# Nanobody designs against PqqD

The target was coenzyme PQQ synthesis protein D (PqqD) from Hathewaya histolytica.

Target sequence: MKRGNNIKRNDNFLLYVPHIKHKEWELRKGNIVLFFRHDKVIEKVMAWLFNKPTVTDIKLDKISSQVWLLIDDKKNILEIAEKIRENTKDNLEISSKRLILFLRYLCSKGWIYFTK

Starting nanobody, numbered sequentially rather than by an antibody scheme: QVQLVESGGGLVQAGGSLRLSCAASERTFSNYIMGWFRQAPGKEREFVAAIDWIEGITDYADSVKGRFTISRDNNKNTISLQMNSLKPEDTAVYYCAAFSFLTLRYTAENVAHWGQGTQVTVSS

A model of the two together, with the target as the first chain:
Amino acid sequence: MKRGNNIKRNDNFLLYVPHIKHKEWELRKGNIVLFFRHDKVIEKVMAWLFNKPTVTDIKLDKISSQVWLLIDDKKNILEIAEKIRENTKDNLEISSKRLILFLRYLCSKGWIYFTK
Amino acid sequence: QVQLVESGGGLVQAGGSLRLSCAASERTFSNYIMGWFRQAPGKEREFVAAIDWIEGITDYADSVKGRFTISRDNNKNTISLQMNSLKPEDTAVYYCAAFSFLTLRYTAENVAHWGQGTQVTVSS
Repeated sequence: MKRGNNIKRNDNFLLYVPHIKHKEWELRKGNIVLFFRHDKVIEKVMAWLFNKPTVTDIKLDKISSQVWLLIDDKKNILEIAEKIRENTKDNLEISSKRLILFLRYLCSKGWIYFTK
Repeated sequence: QVQLVESGGGLVQAGGSLRLSCAASERTFSNYIMGWFRQAPGKEREFVAAIDWIEGITDYADSVKGRFTISRDNNKNTISLQMNSLKPEDTAVYYCAAFSFLTLRYTAENVAHWGQGTQVTVSS
């Protein structure tokens, strides 16, 4: 009986390797900060007129920053998940589903890409 | 700017069911993972369930697996929590919550936006 026996096809996404595409970031006191430049002429005019910065940033929390730092062009998603579990001491496990959603979100923003 | 409004709470006998709803302002679902927390008297807020709008992936606390079902309605910009086989231990204020996609853990400290809460009381 093969009922409920589902799929090997999509479970291999854990074997994909993420790569950082967004190059402008720093590590600040344990948190990754991503920088986004708004350098077009219209953006510079708008920043001047509305007293807004031409560089914006996004700060990742500590655990998300650890995941970002594990993106080394070599570890696949499964290896990243295992390393995160080793680095965290509390009972709150980051599910593989949540990690995959996080990484897919980063990809949808163009900040990372995957290879098989 | 983001406003979350819960409804559907009330009093129910043990073994009964309730359905909670949370309405979100504007396009909250496209920007967040949505979920539910609860807080019993004298206790910390605890995670109940979450659902993302991209793939509809759900996650549940162990204490509610098999009894509660989270769902979404993108046309109405709402999420719902169907609560079946309710126990007195489920008595709590239930909060709608929004998480950034940049948050990896469903903890109260990582919630970006809270609703006002709706009381659920389960009598013996």

All structures and binding outcomes described here were predicted computationally, and none was measured.

## The middle of CDR3 and the edge of CDR2

The first design made the replacement L102K in the binder's CDR3, a large predicted loss against the starting nanobody, which served as the initial reference. The leucine had rested against the target's L60 and Y105 and made a backbone hydrogen bond with target S64. With lysine, the complex could not be modelled reliably, so its new contacts were unknown. A likely explanation was the cost of putting a charged group where a nonpolar side chain had covered a hydrophobic surface.

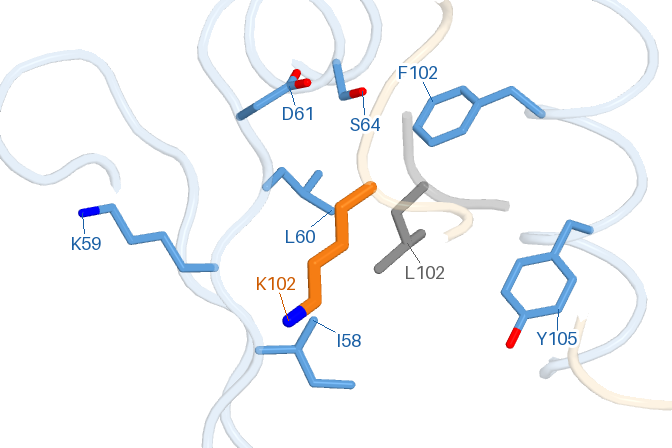
L102K among target L60, S64, F102 and Y105, with the old side chain in gray, the new one in orange and the target's residues in blue. Dashes in these pictures mark polar contacts in a single prediction; the discussion ignores those that don't recur across predictions.

D59N, in CDR2, ranked lower than the reference. The aspartate had only grazed the target's S95 and K97, and the asparagine kept just the light touch on S95. Farther away, binder S100 lost its backbone hydrogen bond with target R98. Asparagine has nearly the shape of aspartate without the charge, so attraction to K97 may have mattered more than the faint contact suggested.

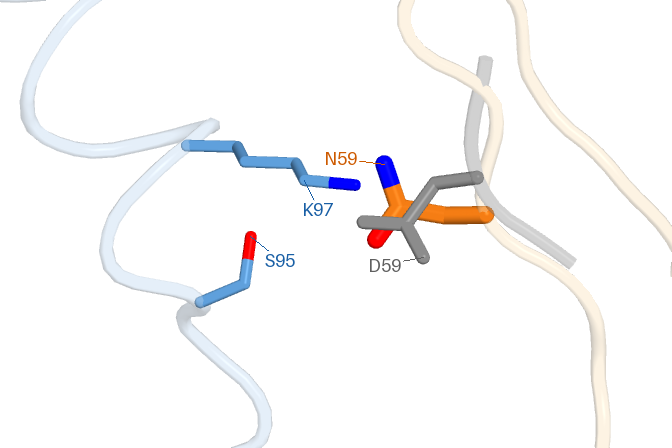
D59N beside target S95 and K97.

Replacing CDR3 L104 with valine, L104V, was predicted to be very harmful. This leucine had sat in a pocket between target helices, lined by I63, S64, V67, I94, R98 and F102. No dependable binding arrangement emerged for the variant. Valine is also hydrophobic, but it is shorter and branches close to the backbone, so it probably could not reach far enough to fill the pocket.

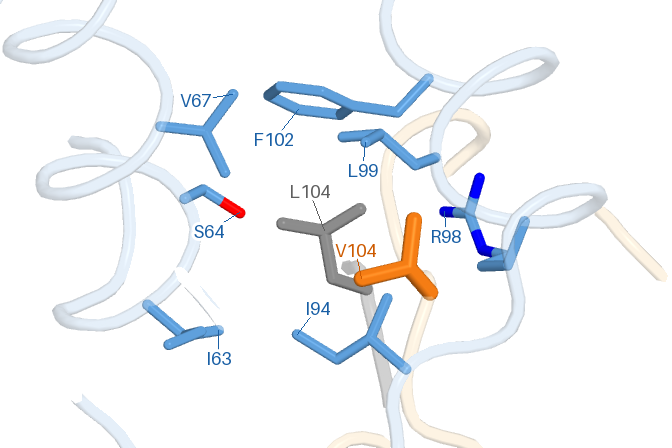
L104V laid onto the reference's pose, among target I63, S64, V67, I94, R98 and F102.

The next design combined L102M and T103V in CDR3 and ranked far lower. In the reference, binder L102 lay against target L60 and Y105, while binder T103 made a backbone hydrogen bond with target R98. The variant's placement was too uncertain to interpret. Methionine is more flexible than leucine, and valine swaps threonine's hydroxyl for a methyl group. Either could have unsettled the loop, and the design did not separate them.

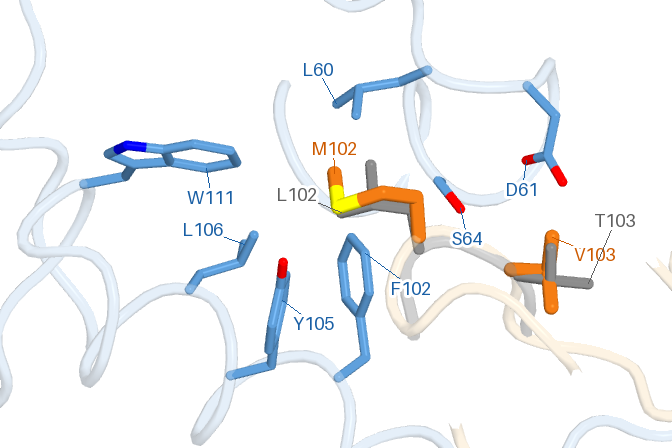
L102M and T103V near target L60, D61, S64, F102 and Y105.

L102F on its own produced a large predicted loss. The contacts that the binder's leucine had made with target L60, S64 and Y105 gave way to a complex with no well-defined arrangement. Since phenylalanine is nonpolar too, hydrophobicity alone did not seem to be enough here. Its broad, rigid ring may have fitted poorly in a space suited to leucine. The starting nanobody remained the reference.

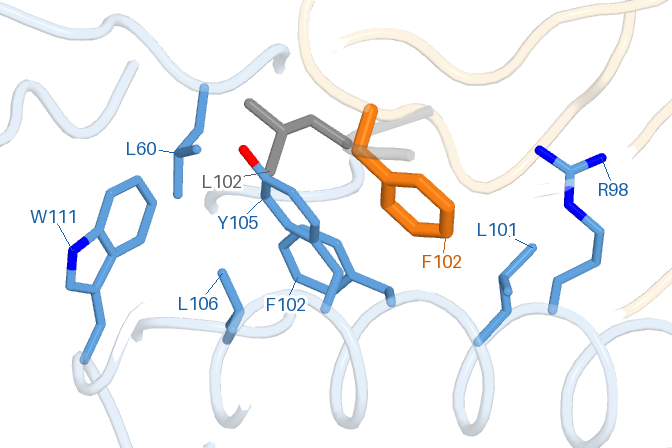
L102F near target L60, F102, Y105 and W111.

## CDR2 and CDR3 along the target's K97 helix

Together, I54R in CDR2 and F101R in CDR3 were predicted to be helpful, and this design became the reference. Binder position 54 had no persistent contact with the target as either isoleucine or arginine. Binder F101 had touched target L101 and Y105 and made a backbone hydrogen bond with target R98. The arginine kept the bond and the Y105 contact but left target L101, which binder E55 now touched.

Arginine has a long aliphatic stem and a flat charged end that can lie against an aromatic ring, which may explain how it stood in for phenylalanine beside target Y105. The contacts offered no clear reason for the gain, however, and neither replacement could be credited alone.

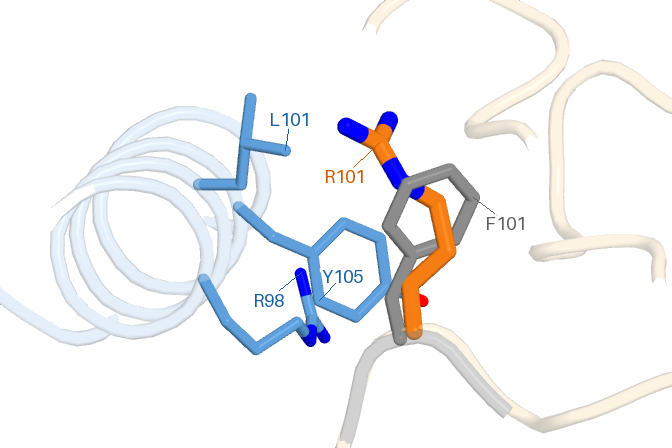
F101R beside target R98, L101 and Y105.

The CDR2 replacement D52S was predicted to be harmless, ranking about level with the reference, and was not carried forward. Serine touched target L101 just as aspartate had. Elsewhere, binder L102 picked up a contact with target W111, while binder R101 lost its backbone hydrogen bond with target R98. The negative charge at position 52 appeared dispensable, which made sense for a residue facing a leucine.

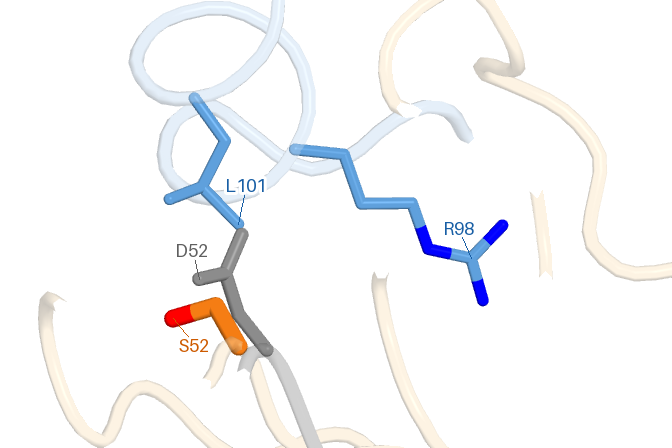
D52S near target R98 and L101.

A design with D59E in CDR2 ranked higher and became the new reference. In the preceding reference, the aspartate had formed a salt bridge with target K97. The glutamate lay against that lysine without the salt bridge, and binder R105 lost a contact with target I94. These changes did not readily explain the gain. Taken with the loss for asparagine, it suggested that an acidic residue suited position 59, with the extra length of glutamate perhaps allowing a more comfortable fit.

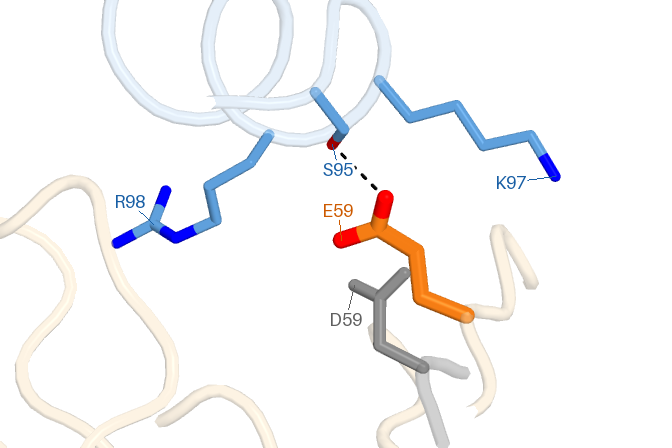
D59E near target S95, K97 and R98.

## CDR3 beside target L60 and Y105

L102A was predicted to be strongly harmful. Binder L102 was still nestled against target L60 and Y105 in the reference, with its backbone hydrogen bond to target S64, whereas the alanine variant could not be placed with confidence. Alanine can make the same backbone bonds but removes most of the side chain. The result therefore suggested that the leucine's nonpolar bulk helped to hold the loop on the target.

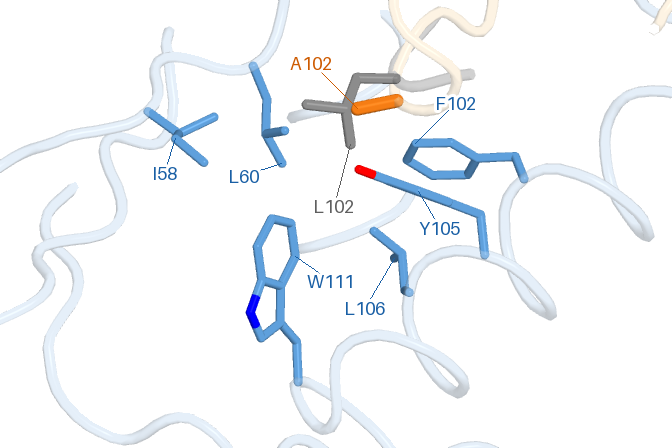
L102A near target L60, F102, Y105 and W111.

Pairing E59D in CDR2 with L102F in CDR3 gave a large predicted loss. Binder E59 had lain against target K97 and binder L102 against target L60 and Y105, but no trustworthy contacts could be read from the variant. E59D undid the preceding gain, and L102F alone had already been very costly in the starting nanobody. The aromatic ring was the likelier main cause, since designs with D59 and L102 had formed defined complexes.

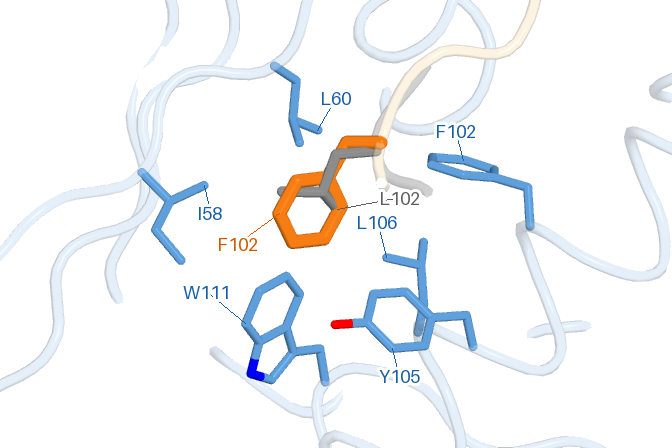
L102F, from the design that also carried E59D, near target L60, F102, Y105 and W111.

With E59D and L102D together, the design again ranked far below the reference. The same contacts were at stake, with target K97 for position 59 and target L60, S64 and Y105 for position 102, and the predicted arrangement was again unreliable. Aspartate at 102 offered a short, charged side chain to a hydrophobic patch, which was probably the greater problem, although the reversal at 59 may have added to it. Neither paired design was kept.

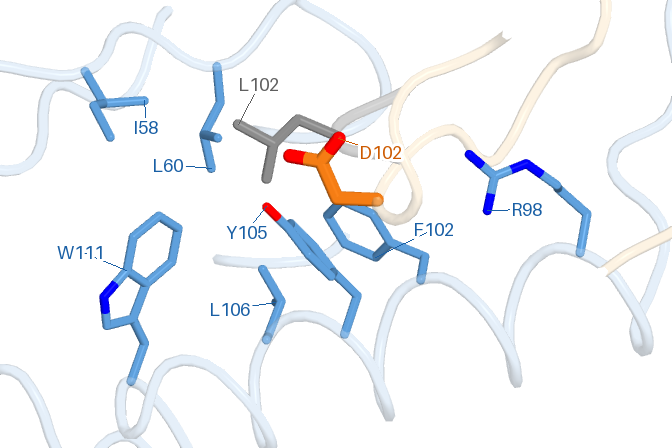
L102D, from the design that also carried E59D, laid onto the reference's pose near target L60, F102, Y105 and W111.

## CDR3 near target D61, I63 and R98

The replacement Y106L in the binder's CDR3 led to a predicted loss. The tyrosine had lain against target R98, which the leucine scarcely reached. Contacts also disappeared outside CDR3: binder I33 and D52 left target L101, and binder E55 no longer rested against target R104. An aromatic ring gives arginine a flat surface to lie on, and removing it may have loosened the seating of the neighboring loops as well.

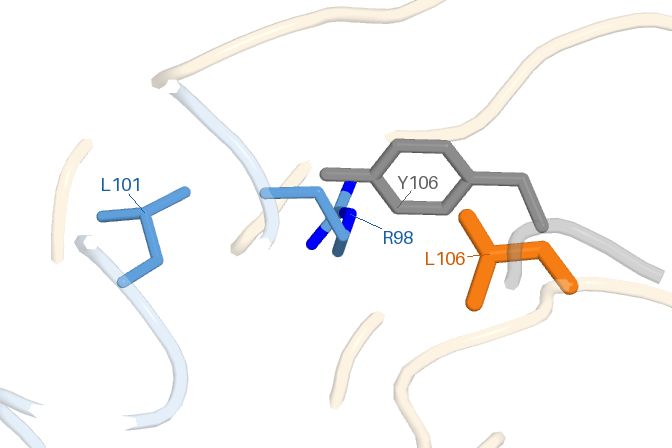
Y106L near target R98 and L101.

T103Y and R105W, made together in CDR3, were predicted to be very harmful. Binder T103 had made a backbone hydrogen bond with target R98, whereas the tyrosine leaned on target D61. Binder R105 had touched target I63 and formed a salt bridge with target D90. The tryptophan kept I63 and reached target I84 and T88, but could form no salt bridge. Binder Y106 also lost its contact with target R98. The bulky rings may have drawn the loop away from R98 despite finding new surface, though their separate effects were unknown.

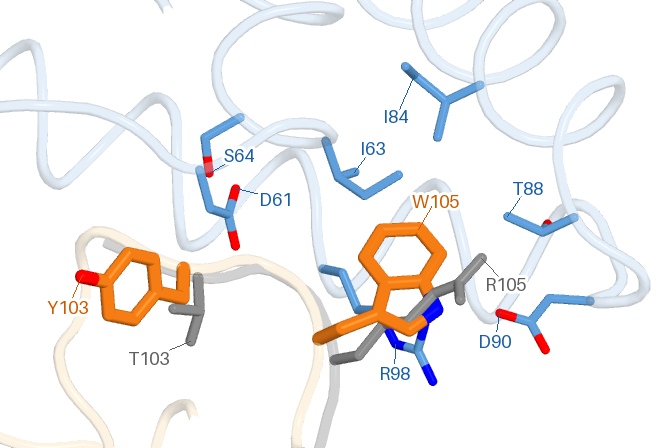
T103Y and R105W near target D61, I63, I84, T88, D90 and R98.

The charge reversal R105E in CDR3 brought a predicted gain and gave a new reference. The glutamate gave up the arginine's salt bridge with target D90, kept the contact with target I63, and settled against target D61 with a backbone hydrogen bond. Binder L104 gained backbone hydrogen bonds with target D61 and S64. In exchange, binder I33 left target L101, and binder E55 lost its contact and salt bridge with target R104.

The new arrangement also brought negative charges together, with binder E105 near target D61 and binder E59 near target D90. One plausible reading was that releasing the D90 salt bridge let CDR3 shift toward D61, where better backbone bonding outweighed the repulsion and the lost contacts.

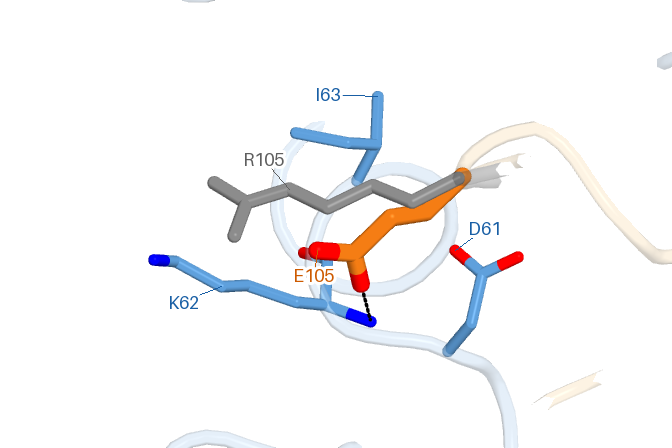
R105E beside target D61, K62 and I63, with the earlier binder laid onto the new pose.

Shortening that side chain with E105D was predicted to be harmless, with no clear change in rank. The aspartate kept the backbone hydrogen bond with target D61 and the contacts with D61 and target I63, while its charge no longer sat so close to that of D61. Easing the apparent repulsion brought no benefit, which suggested that it had cost little. The reference kept E105.

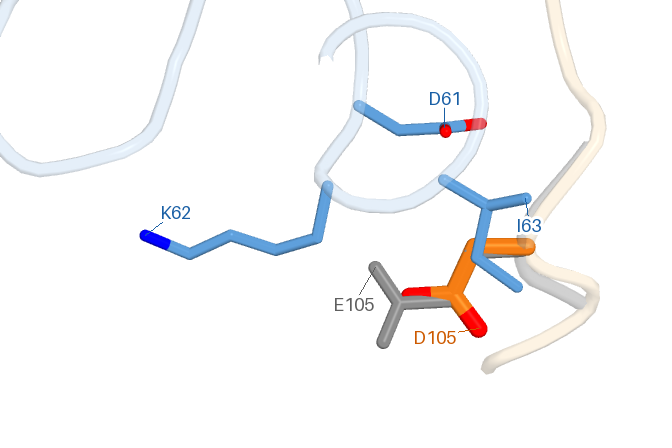
E105D beside target D61, K62 and I63.

A design combining M34I in CDR1 with E105R in CDR3 ranked lower. Neither methionine nor isoleucine at binder position 34 engaged the target consistently. Arginine at 105 kept the target I63 contact and restored the salt bridge with target D90, but positions 104 and 105 both lost their backbone hydrogen bonds with target D61. Binder E55 left target L101 and regained its salt bridge with target R104, binder I33 touched target R98, and binder E59 moved away from target D90. This largely reversed the shift seen with R105E, pointing to the arginine as the cause, although an indirect effect of M34I could not be excluded.

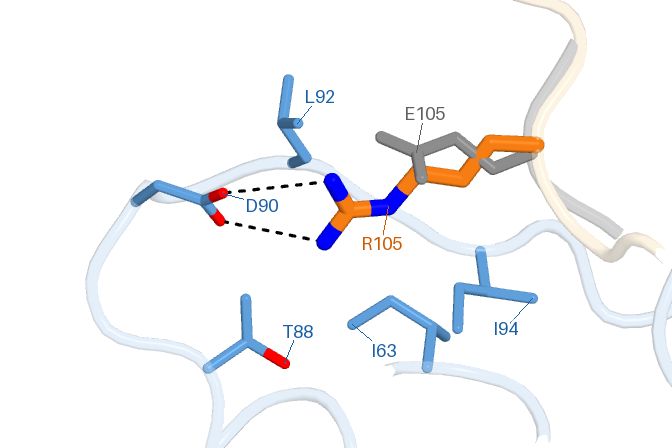
E105R near target I63, T88, D90 and I94, with the earlier binder laid onto the new pose.

## The interface as a whole

The best design overall carried I54R, D59E, F101R and R105E. It ranked far higher than the starting nanobody, and its interface was predicted with confidence.

Final sequence: QVQLVESGGGLVQAGGSLRLSCAASERTFSNYIMGWFRQAPGKEREFVAAIDWREGITEYADSVKGRFTISRDNNKNTISLQMNSLKPEDTAVYYCAAFSRLTLEYTAENVAHWGQGTQVTVSS

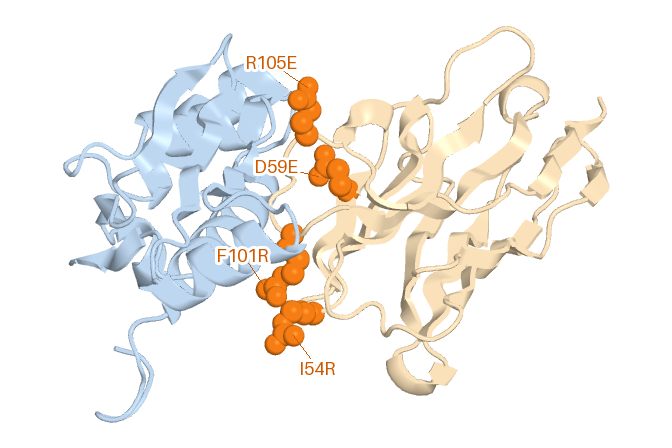
The whole final complex, with the target in pale blue, the binder in pale orange and the side chains that differ from the start as orange spheres.

The predictions favored a binder anchored by leucines at CDR3 positions 102 and 104. In the final model, binder L102 lay among target L60, F102, Y105 and W111, and binder L104 among target I63, S64, R98 and F102, with backbone hydrogen bonds securing the loop to target D61, S64 and R98. Smaller, aromatic and charged side chains at 102 all came with large predicted losses, as did valine at 104. Methionine at 102 and replacements of binder T103 appeared only in pairs, which also ranked far lower.

Around these anchors, the predictions favored tyrosine over leucine at binder position 106, where it lay against target R98 and hydrogen-bonded to it. At 105, either acidic residue suited the site beside target D61 and I63, and glutamate ranked above arginine despite the latter's salt bridge. Adding bulky aromatics at both 103 and 105 was disfavored. Arginine at 101 was compatible with target Y105, though it was only introduced alongside I54R.

In CDR2, binder D52, E55 and I57 covered target L101, with I57 also touching target K97. Position 52 accepted serine, while position 59 favored an acid, preferably glutamate, and disfavored asparagine. Overall, the predictions favored preserving the fit of the leucines and the backbone bonding of CDR3 over collecting salt bridges at the rim.